# Shaping an antibody against SdhE

One lysine stands out on our target, the FAD assembly factor SdhE from Psychrobacter arcticus. Both chains of our starting antibody Fv converge on it, offering a salt bridge, hydrogen bonds and nonpolar contact.

Target: MTINNQPEPTNEQRRIIYQARRGLKELDFYFEPYIKELYLTAEAAEQESFAQMLTHEDPDLLDYFTNQSRPEDDAMWALVNKIKTWRHSKSLS

Starting design: VH: EVQLVQSGAEVKKPGESLKISCKGSGYIFDDLRIGWVRQMPGKGLEWMGLIIFEYLVSEYSPSFQGQVTISADKSITTAYLQWSSLKASDTAMYYCARIVSGISDRYDSWGQGTLVTVSS VL: DIVMTQTPLSSPVTLGQPASISCRSSQSLLVFGRISLLSWLQQRPGQPPRLLIYEASNRASGVPDRFSGSGAGTDFTLKISRVEAEDVGVYYCMQTLLKPPTFGGGTKVEIK

Structure prediction before any mutation:
Amino acid sequence: MTINNQPEPTNEQRRIIYQARRGLKELDFYFEPYIKELYLTAEAAEQESFAQMLTHEDPDLLDYFTNQSRPEDDAMWALVNKIKTWRHSKSLS
Amino acid sequence: EVQLVQSGAEVKKPGESLKISCKGSGYIFDDLRIGWVRQMPGKGLEWMGLIIFEYLVSEYSPSFQGQVTISADKSITTAYLQWSSLKASDTAMYYCARIVSGISDRYDSWGQGTLVTVSS
Amino acid sequence: DIVMTQTPLSSPVTLGQPASISCRSSQSLLVFGRISLLSWLQQRPGQPPRLLIYEASNRASGVPDRFSGSGAGTDFTLKISRVEAEDVGVYYCMQTLLKPPTFGGGTKVEIK
């Protein structure tokens, strides 16, 4: 009995949401639940870390999500793993 | 089950504007996604773009970017495809389809199509 | 863009006999190590497309088991084990790995 109450995104947050749409299904699969449910209510530091993650190229991002490599920044790596965990929690439905 | 009902056939002249619609009904998930597909007379299928209702985010094939506008009205569960200035080459059948997004994208429900004829 | 190539362009078939349609992609459609993002659509004369197969081999709801999909990576096949009159139409493969999704050119199945 949970009501998702997502705030209306700012123009900058809309830009980030657009950038999270990579057009490659593997990445979109991971980013979509995070954008839909977590991004807008995340702490500012997490939102900034996500914005920085999106500046990485798609091959690098794929390597992160497939555990072939990790980003140098520890907070960004924690965020990658949070996104993966959240995506997999949603696939049951 | 989701049903998609499109607006009726259109006969237009070059230079005129047009907005066609795709209305969804039935049980719909929290996140409705509608894609638009063009089929020119006697030809195959071409993906034009989609809209994600939750954020009203539209995406376009590069071939159609700047040529059409995809939009939606969440309150009536309706997606739109519109032209500001039609060309004769826009004569085609236009389909909308629901996209169920998961590990794969499934185009699992299709509208009946809207025939657009553009001629002098 | 990922180019999807279908063969044959036309497949005339005797009722009750099998039909086989090939689709090849210009790059691998394999994701997550094991899933190919290839769908098959059927378009009967005068009708909208209908989803038959997704993920190369999974039948969509309500699709008869005479339709089967196989293949992975770049080479895919749709088979109709016993063609019925209602199977007349054009069949399209469709990739959903990379935007824009792209379709094969279509294969017309017709009764001879």
């Amino acid at each position: 009995m949970t009501i998702n109450n997502q705030p209306e995104p700012t123009n900058e947050q809309r830009r980030i949401i657009y950038q999270a749409r990579r057009g490659l299904k593997e990445l979109d699969f991971y980013f979509e639940p995070y954008i839909k449910e977590l991004y807008l209510t995340a702490e500012a530091a997490e939102q900034e870390s996500f914005a920085q993650m999106l500046t990485h190229e798609d091959p690098d991002l794929l390597d992160y999500f497939t555990n072939q490599s990790r980003p140098e920044d520890d907070a960004m790596w924690a965020l990658v793993n949070k996104i993966k965990t959240w995506r997999h929690s949603k696939s049951l439905s | 089950e989701v049903q998609l009902v499109q607006s009726g056939a259109e006969v237009k002249k070059p230079g005129e504007s047009l907005k066609i619609s795709c209305k969804g009904s039935g049980y719909i998930f929290d996140d409705l996604r509608i894609g638009w597909v063009r089929q020119m007379p006697g030809k195959g299928l071409e993906w034009m773009g989609l809209i994600i209702f939750e954020y009203l985010v539209s995406e376009y094939s590069p071939s159609f970017q700047g040529q059409v506008t995809i939009s939606a009205d969440k309150s009536i569960t309706t997606a739109y495809l519109q032209w500001s200035s039609l060309k004769a080459s826009d004569t085609a059948m236009y389909y909308c389809a629901r996209i169920v997004s998961g590990i794969s994208d499934r185009y699992d429900s299709w509208g009946q199509g809207t025939l657009v004829t553009v001629s002098s | 863009d990922i180019v999807m190539t279908q063969t044959p362009l036309s497949s005339p078939v005797t009722l009750g006999q099998p039909a086989s349609i090939s689709c090849r992609s210009s790059q691998s459609l394999l994701v997550f190590g094991r899933i190919s993002l290839l769908s098959w659509l059927q378009q009967r004369p005068g009708q909208p497309p209908r989803l038959l197969i997704y993920e190369a081999s999974n039948r969509a709801s309500g699709v008869p088991d005479r339709f089967s999909g196989s293949g992975a990576g770049t080479d895919f096949t749709l088979k109709i084990s016993r063609v019925e009159a209602e199977d007349v139409g054009v069949y399209y493969c469709m990739q959903t790995l990379l935007k824009p999704p792209t379709f094969g050119g279509g294969t017309k199945v017709e009764i001879k």

That lysine is K25. Binder residues are labelled heavy or light, all others belong to the target, and numbering is sequential along each chain. Every structure and change in binding here is predicted, not measured.

## Variant 1

We swap heavy D to E at position 31 and S to Y at 101, plus light L to I at 97 and L to F at 98. The aspartate grazes K36, the serine hydrogen-bonds to K25 and E32, and both leucines touch L24. Computed binding goes down sharply. No reliable pose emerges, and we cannot single out a culprit.

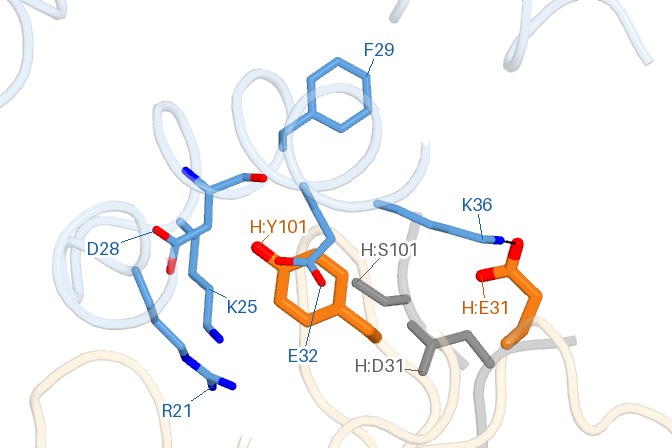
Heavy S101 to Y and D31 to E near K25, E32 and K36, with old side chains gray, new ones orange and target residues blue. These views use one predicted model apiece and draw its polar contacts as dashes; the text goes by what most predictions agree on, which may be fewer bonds.

## Variant 2

Next comes light K to H at position 99, where lysine meets G23, with a hydrogen bond between their backbones. The swap is predicted to be very damaging. Without a trustworthy pose, we can only infer that the side chain matters too.

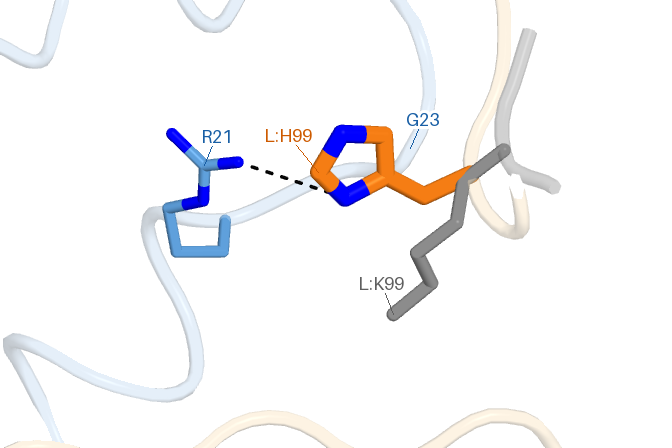
Light K99 to H near R21 and G23.

## Variant 3

We try heavy R to Q at position 33. The arginine forms a salt bridge with E32, though it sits near positive R21. The modelled interface deteriorates. Glutamine finds no steady partner, and heavy E54 and Y55 lose contacts around K36, suggesting that an unpaired residue here loosens the neighborhood.

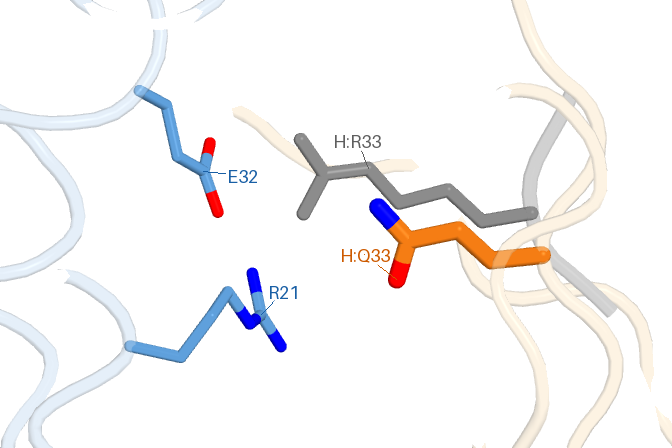
Heavy R33 to Q near R21 and E32.

## Variant 4

Now take light L to D at position 97, which touches L24 and bonds to the K25 backbone. This variant is predicted to bind worse. The backbone bond survives but the L24 contact goes; a short acid probably suits neither that leucine nor nearby E26.

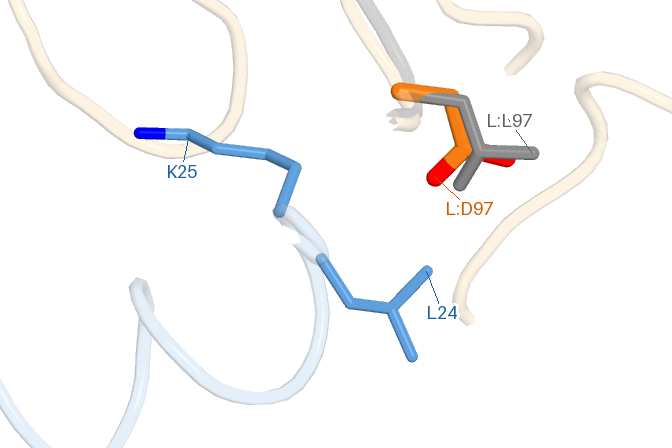
Light L97 to D near L24 and K25.

## Variant 5

We combine heavy I to L at position 103 and Y to F at 107 with light V to F at 31 and G to E at 33. The isoleucine touches F29, the valine E26, and the others nothing steadily. Computed binding goes down. Light F31 spreads across K25, E26 and F29, while heavy L103 shifts to K25 and heavy S101 loses its bond there. That rearrangement may be the cost.

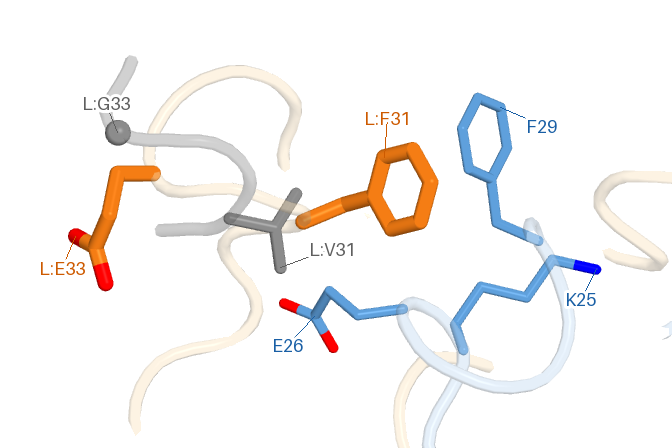
Light V31 to F and G33 to E, with K25, E26 and F29.

## Variant 6

Here heavy R to E at position 33 joins light V to M at 31, L to H at 97 and L to R at 98. The arginine pairs with E32, the valine touches E26, and the leucines touch L24. The set is predicted to be tolerated, without gain, so we keep the start. Heavy E33 pairs with R21 and light H97 bonds to E26, perhaps offsetting the hydrogen bonds that heavy S101 loses.

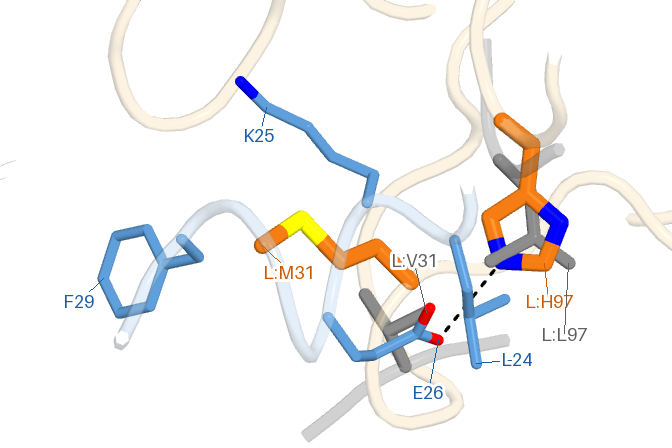
Light L97 to H and V31 to M near L24, K25, E26 and F29.

## Variant 7

Consider heavy Y to W at position 55. The tyrosine lies against I17, I35 and K36, bonding to the backbones of the latter two. Computed binding goes up, and this becomes the running best. Tryptophan offers a broader ring, yet keeps only the K36 contact, so the contacts do not explain the gain.

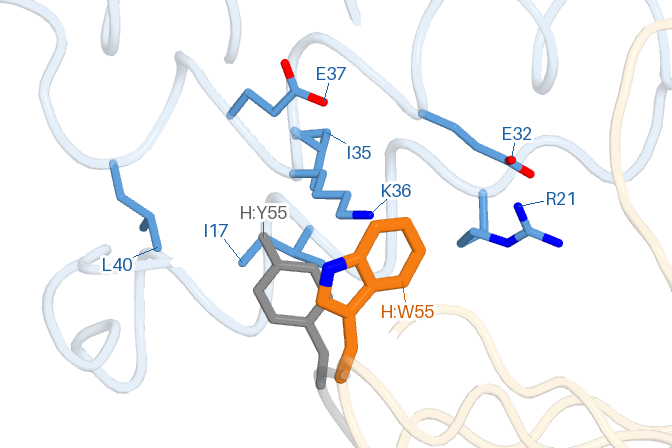
Heavy Y55 to W near I17, I35 and K36.

## Variant 8

We swap heavy D to S at position 30, which has no steady partner. Computed binding holds level, and we leave the swap behind. Serine reaches T2, I3 and N4, but the target's terminus may be too mobile to reward that.

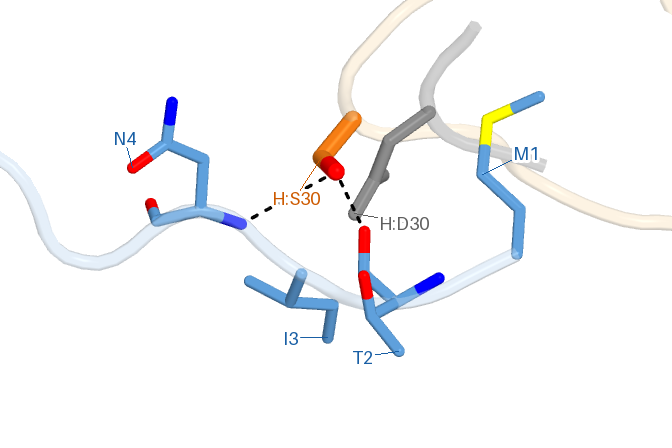
Heavy D30 to S near M1, T2, I3 and N4.

## Variant 9

What about heavy R to K at position 33, the partner of E32? The calculation strongly disfavors it and settles on no dependable pose. Charge is conserved, so arginine's reach or its flat, hydrogen-bonding tip may be what lysine lacks.

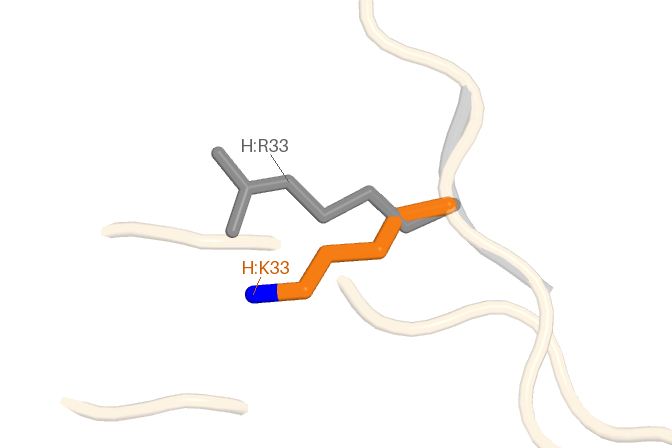
Heavy R33 to K, with the old binder superimposed on the new pose.

## Variant 10

We swap heavy R to E at position 33, I to Y at 103 and D to W at 105, plus light L to E at 97. The originals contact E32, F29, K25 and L24, respectively. The variant is predicted to bind far worse. Its pose is uncertain, though removing the salt bridge between heavy D105 and K25 plausibly contributes.

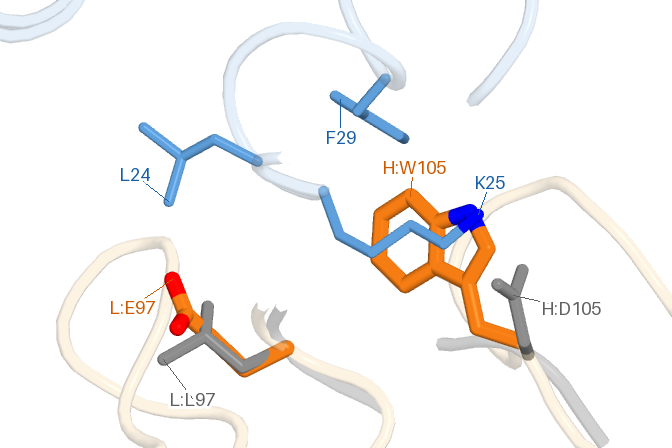
Light L97 to E and heavy D105 to W near L24, K25 and F29.

## Variant 11

Now heavy W to N at position 55, V to I at 57 and I to M at 103 accompany light V to E at 31. The old residues touch K36, Y18, F29 and E26, in that order. Computed binding drops steeply, leaving no credible pose. Losing a large ring and placing an acid beside E26 are both suspects.

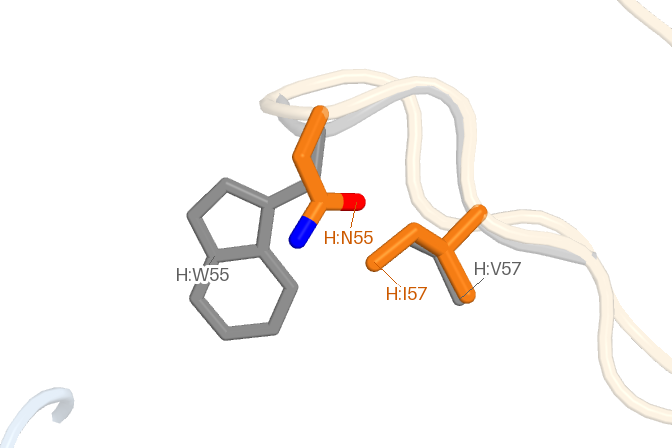
Heavy W55 to N and V57 to I, with the old binder superimposed on the new pose.

## Variant 12

We take light V to F at position 31 on its own; the valine touches just E26. The modelled interface improves, and we carry the swap forward. The ring covers K25, E26 and F29, and light F32 reaches T66, although heavy I103 leaves F29. Phenylalanine probably suits both the aromatic neighbor and the carbon stems of the charged residues. Its companions in variant 5 may have masked this benefit.

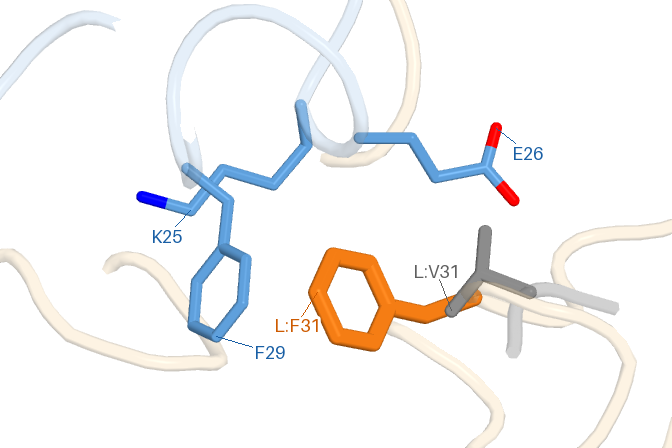
Light V31 to F near K25, E26 and F29.

## Variant 13

Next is heavy E to W at position 59, where glutamate forms a salt bridge with R21. The swap is predicted to be severely damaging. Tryptophan rests on Y18 and R21 and bonds to the Y18 backbone, but the bridge goes, as does heavy I52's contact with R21. In this background, the trade apparently does not pay.

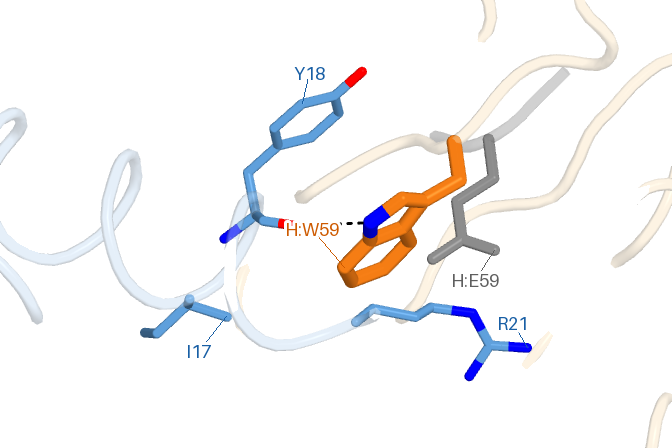
Heavy E59 to W near I17, Y18 and R21.

## Variant 14

We combine heavy I to N at position 28, E to W at 59 and R to K at 106 with light L to H at 97. The glutamate pairs with R21, the leucine meets L24 and K25, and the others lack steady contacts. Computed binding goes up slightly, so all four swaps enter the running best.

Light H97 keeps the leucine's contacts and adds a hydrogen bond to E26. Heavy W59 now reaches I17 too, and heavy D31 pairs with K36. These gains may offset the lost bridge, but no single swap can take the credit.

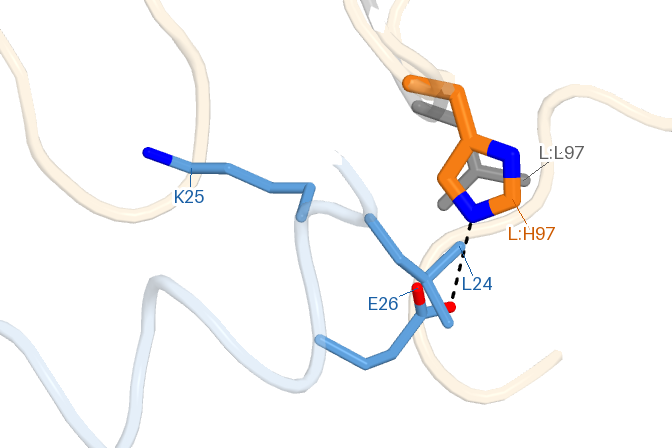
Light L97 to H near L24, K25 and E26.

## Variant 15

We try heavy W to Y at position 55, W to E at 59 and I to V at 99, with light H to L at 97. Heavy W55 touches P9, I17, I35 and K36, heavy W59 touches I17, Y18 and R21, the isoleucine has no steady partner, and the histidine bonds to E26. Computed binding barely moves, and the running best stands. The R21 bridge returns as the E26 bond goes, possibly an even exchange.

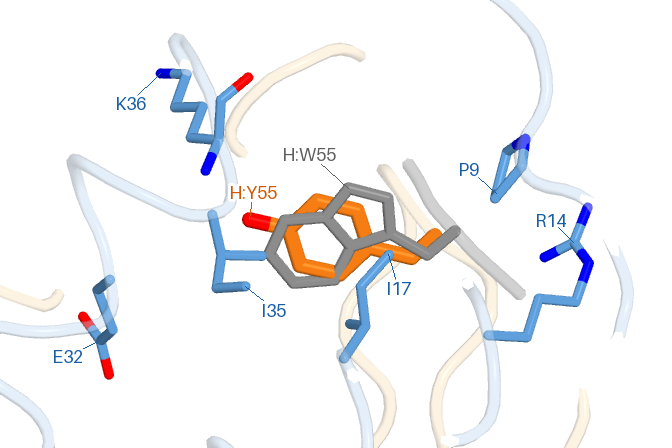
Heavy W55 to Y near P9, R14, I17, I35 and K36.

## Variant 16

Take heavy G to E at position 102, whose backbone bonds to K25. The swap is predicted to be tolerated, but is not kept. Glutamate makes the same bond, suggesting that the backbone does the work here.

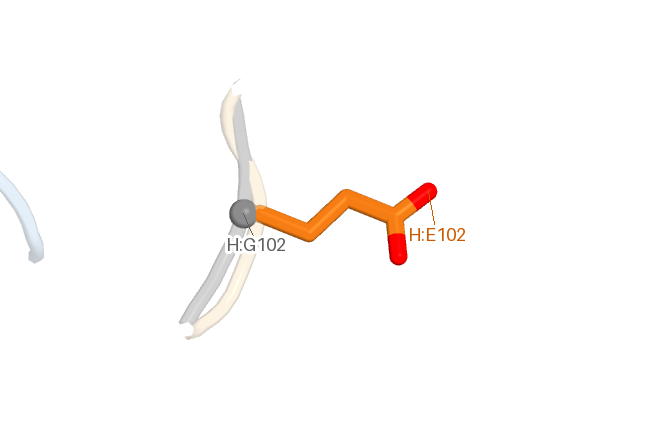
Heavy G102 to E in close-up.

## Variant 17

Now heavy W to Y at position 55 comes alone, replacing the ring against P9, I17, I35 and K36. The calculation shows no clear preference, so tryptophan stays. Tyrosine retains I17 and I35, while heavy E54 pairs with K36. Tryptophan's earlier advantage seems to depend on its surroundings.

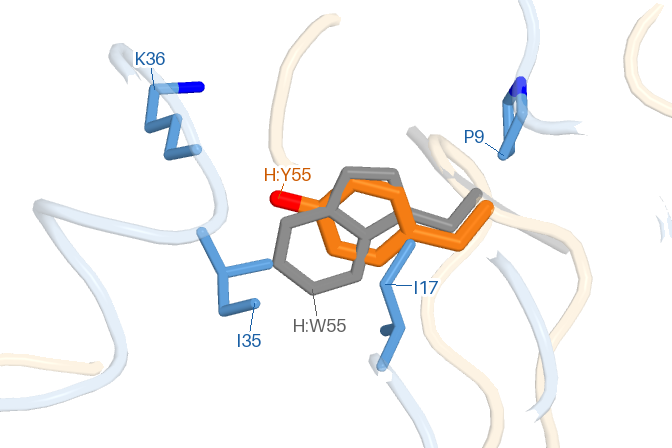
Heavy W55 to Y near P9, I17, I35 and K36.

## Variant 18

We swap heavy I to Q at position 103 and S to Q at 104, plus light F to L at 31 and H to D at 97. The isoleucine touches L92, the serine brushes K25, and both rings lie against E26. The modelled interface deteriorates badly. No convincing pose remains, but aspartate near E26 echoes variant 4 and may contribute.

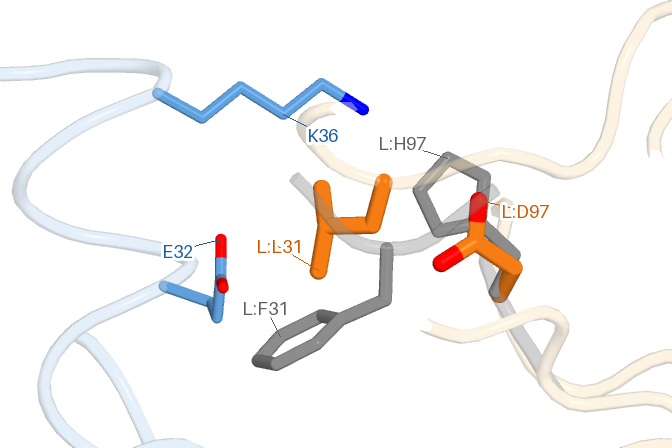
Light F31 to L and H97 to D, with E32 and K36 drawn and the old binder superimposed on the new pose.

## Variant 19

Here we make heavy W to Y at position 55, W to E at 59 and V to T at 100, with light H to L at 97. Both tryptophans touch I17, the valine has no steady contact, and the histidine bonds to E26. Computed binding is essentially unchanged, and nothing is carried forward. Regaining the R21 bridge may balance losses at Y18 and E26.

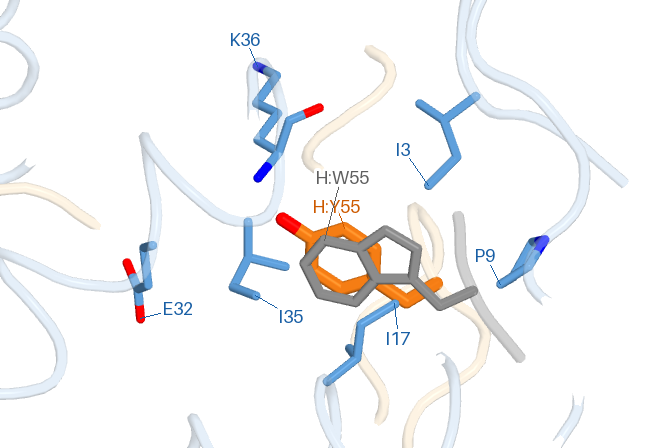
Heavy W55 to Y near I3, I17, I35 and K36.

## What this target wants

The overall best is variant 14: VH: EVQLVQSGAEVKKPGESLKISCKGSGYNFDDLRIGWVRQMPGKGLEWMGLIIFEWLVSWYSPSFQGQVTISADKSITTAYLQWSSLKASDTAMYYCARIVSGISDKYDSWGQGTLVTVSS VL: DIVMTQTPLSSPVTLGQPASISCRSSQSLLFFGRISLLSWLQQRPGQPPRLLIYEASNRASGVPDRFSGSGAGTDFTLKISRVEAEDVGVYYCMQTHLKPPTFGGGTKVEIK

It carries heavy N28, W55, W59 and K106 with light F31 and H97. It is predicted to bind far better than the start, with moderate confidence in the modelled interface.

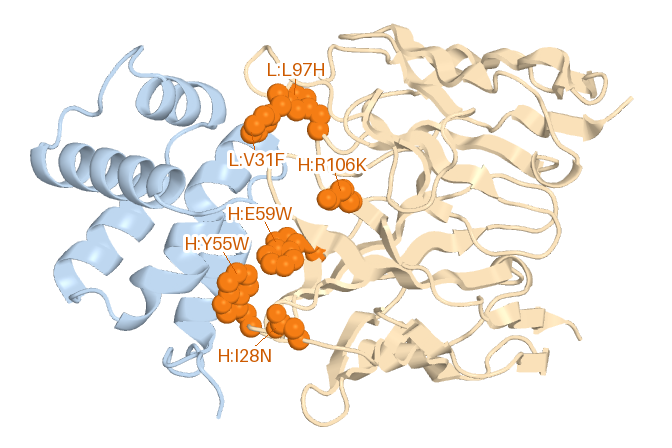
The final complex, with the target pale blue, the binder pale orange and side chains that differ from the start as orange spheres.

The predictions favor surrounding K25 with an acid at heavy 105 and hydrogen bonds from heavy 101 and the backbones of heavy 102 and light 97. Beside it, they favor phenylalanine at light 31, spanning K25, E26 and F29, and lysine at light 99 against G23. Toward I17 and K36, they favor a large aromatic at heavy 55, where tryptophan matches or beats tyrosine, and they support keeping arginine at heavy 33 opposite E32.

Other preferences depend on context. Heavy 59 can meet R21 with glutamate, while tryptophan fares well only alongside other swaps. Light 97 accepts leucine against L24, or histidine reaching E26.

The calculations argue against acids at light 97, histidine at light 99, and glutamine or lysine at heavy 33. They favor broader rings at light 31 and heavy 55, added while the polar network around K25 stays in place.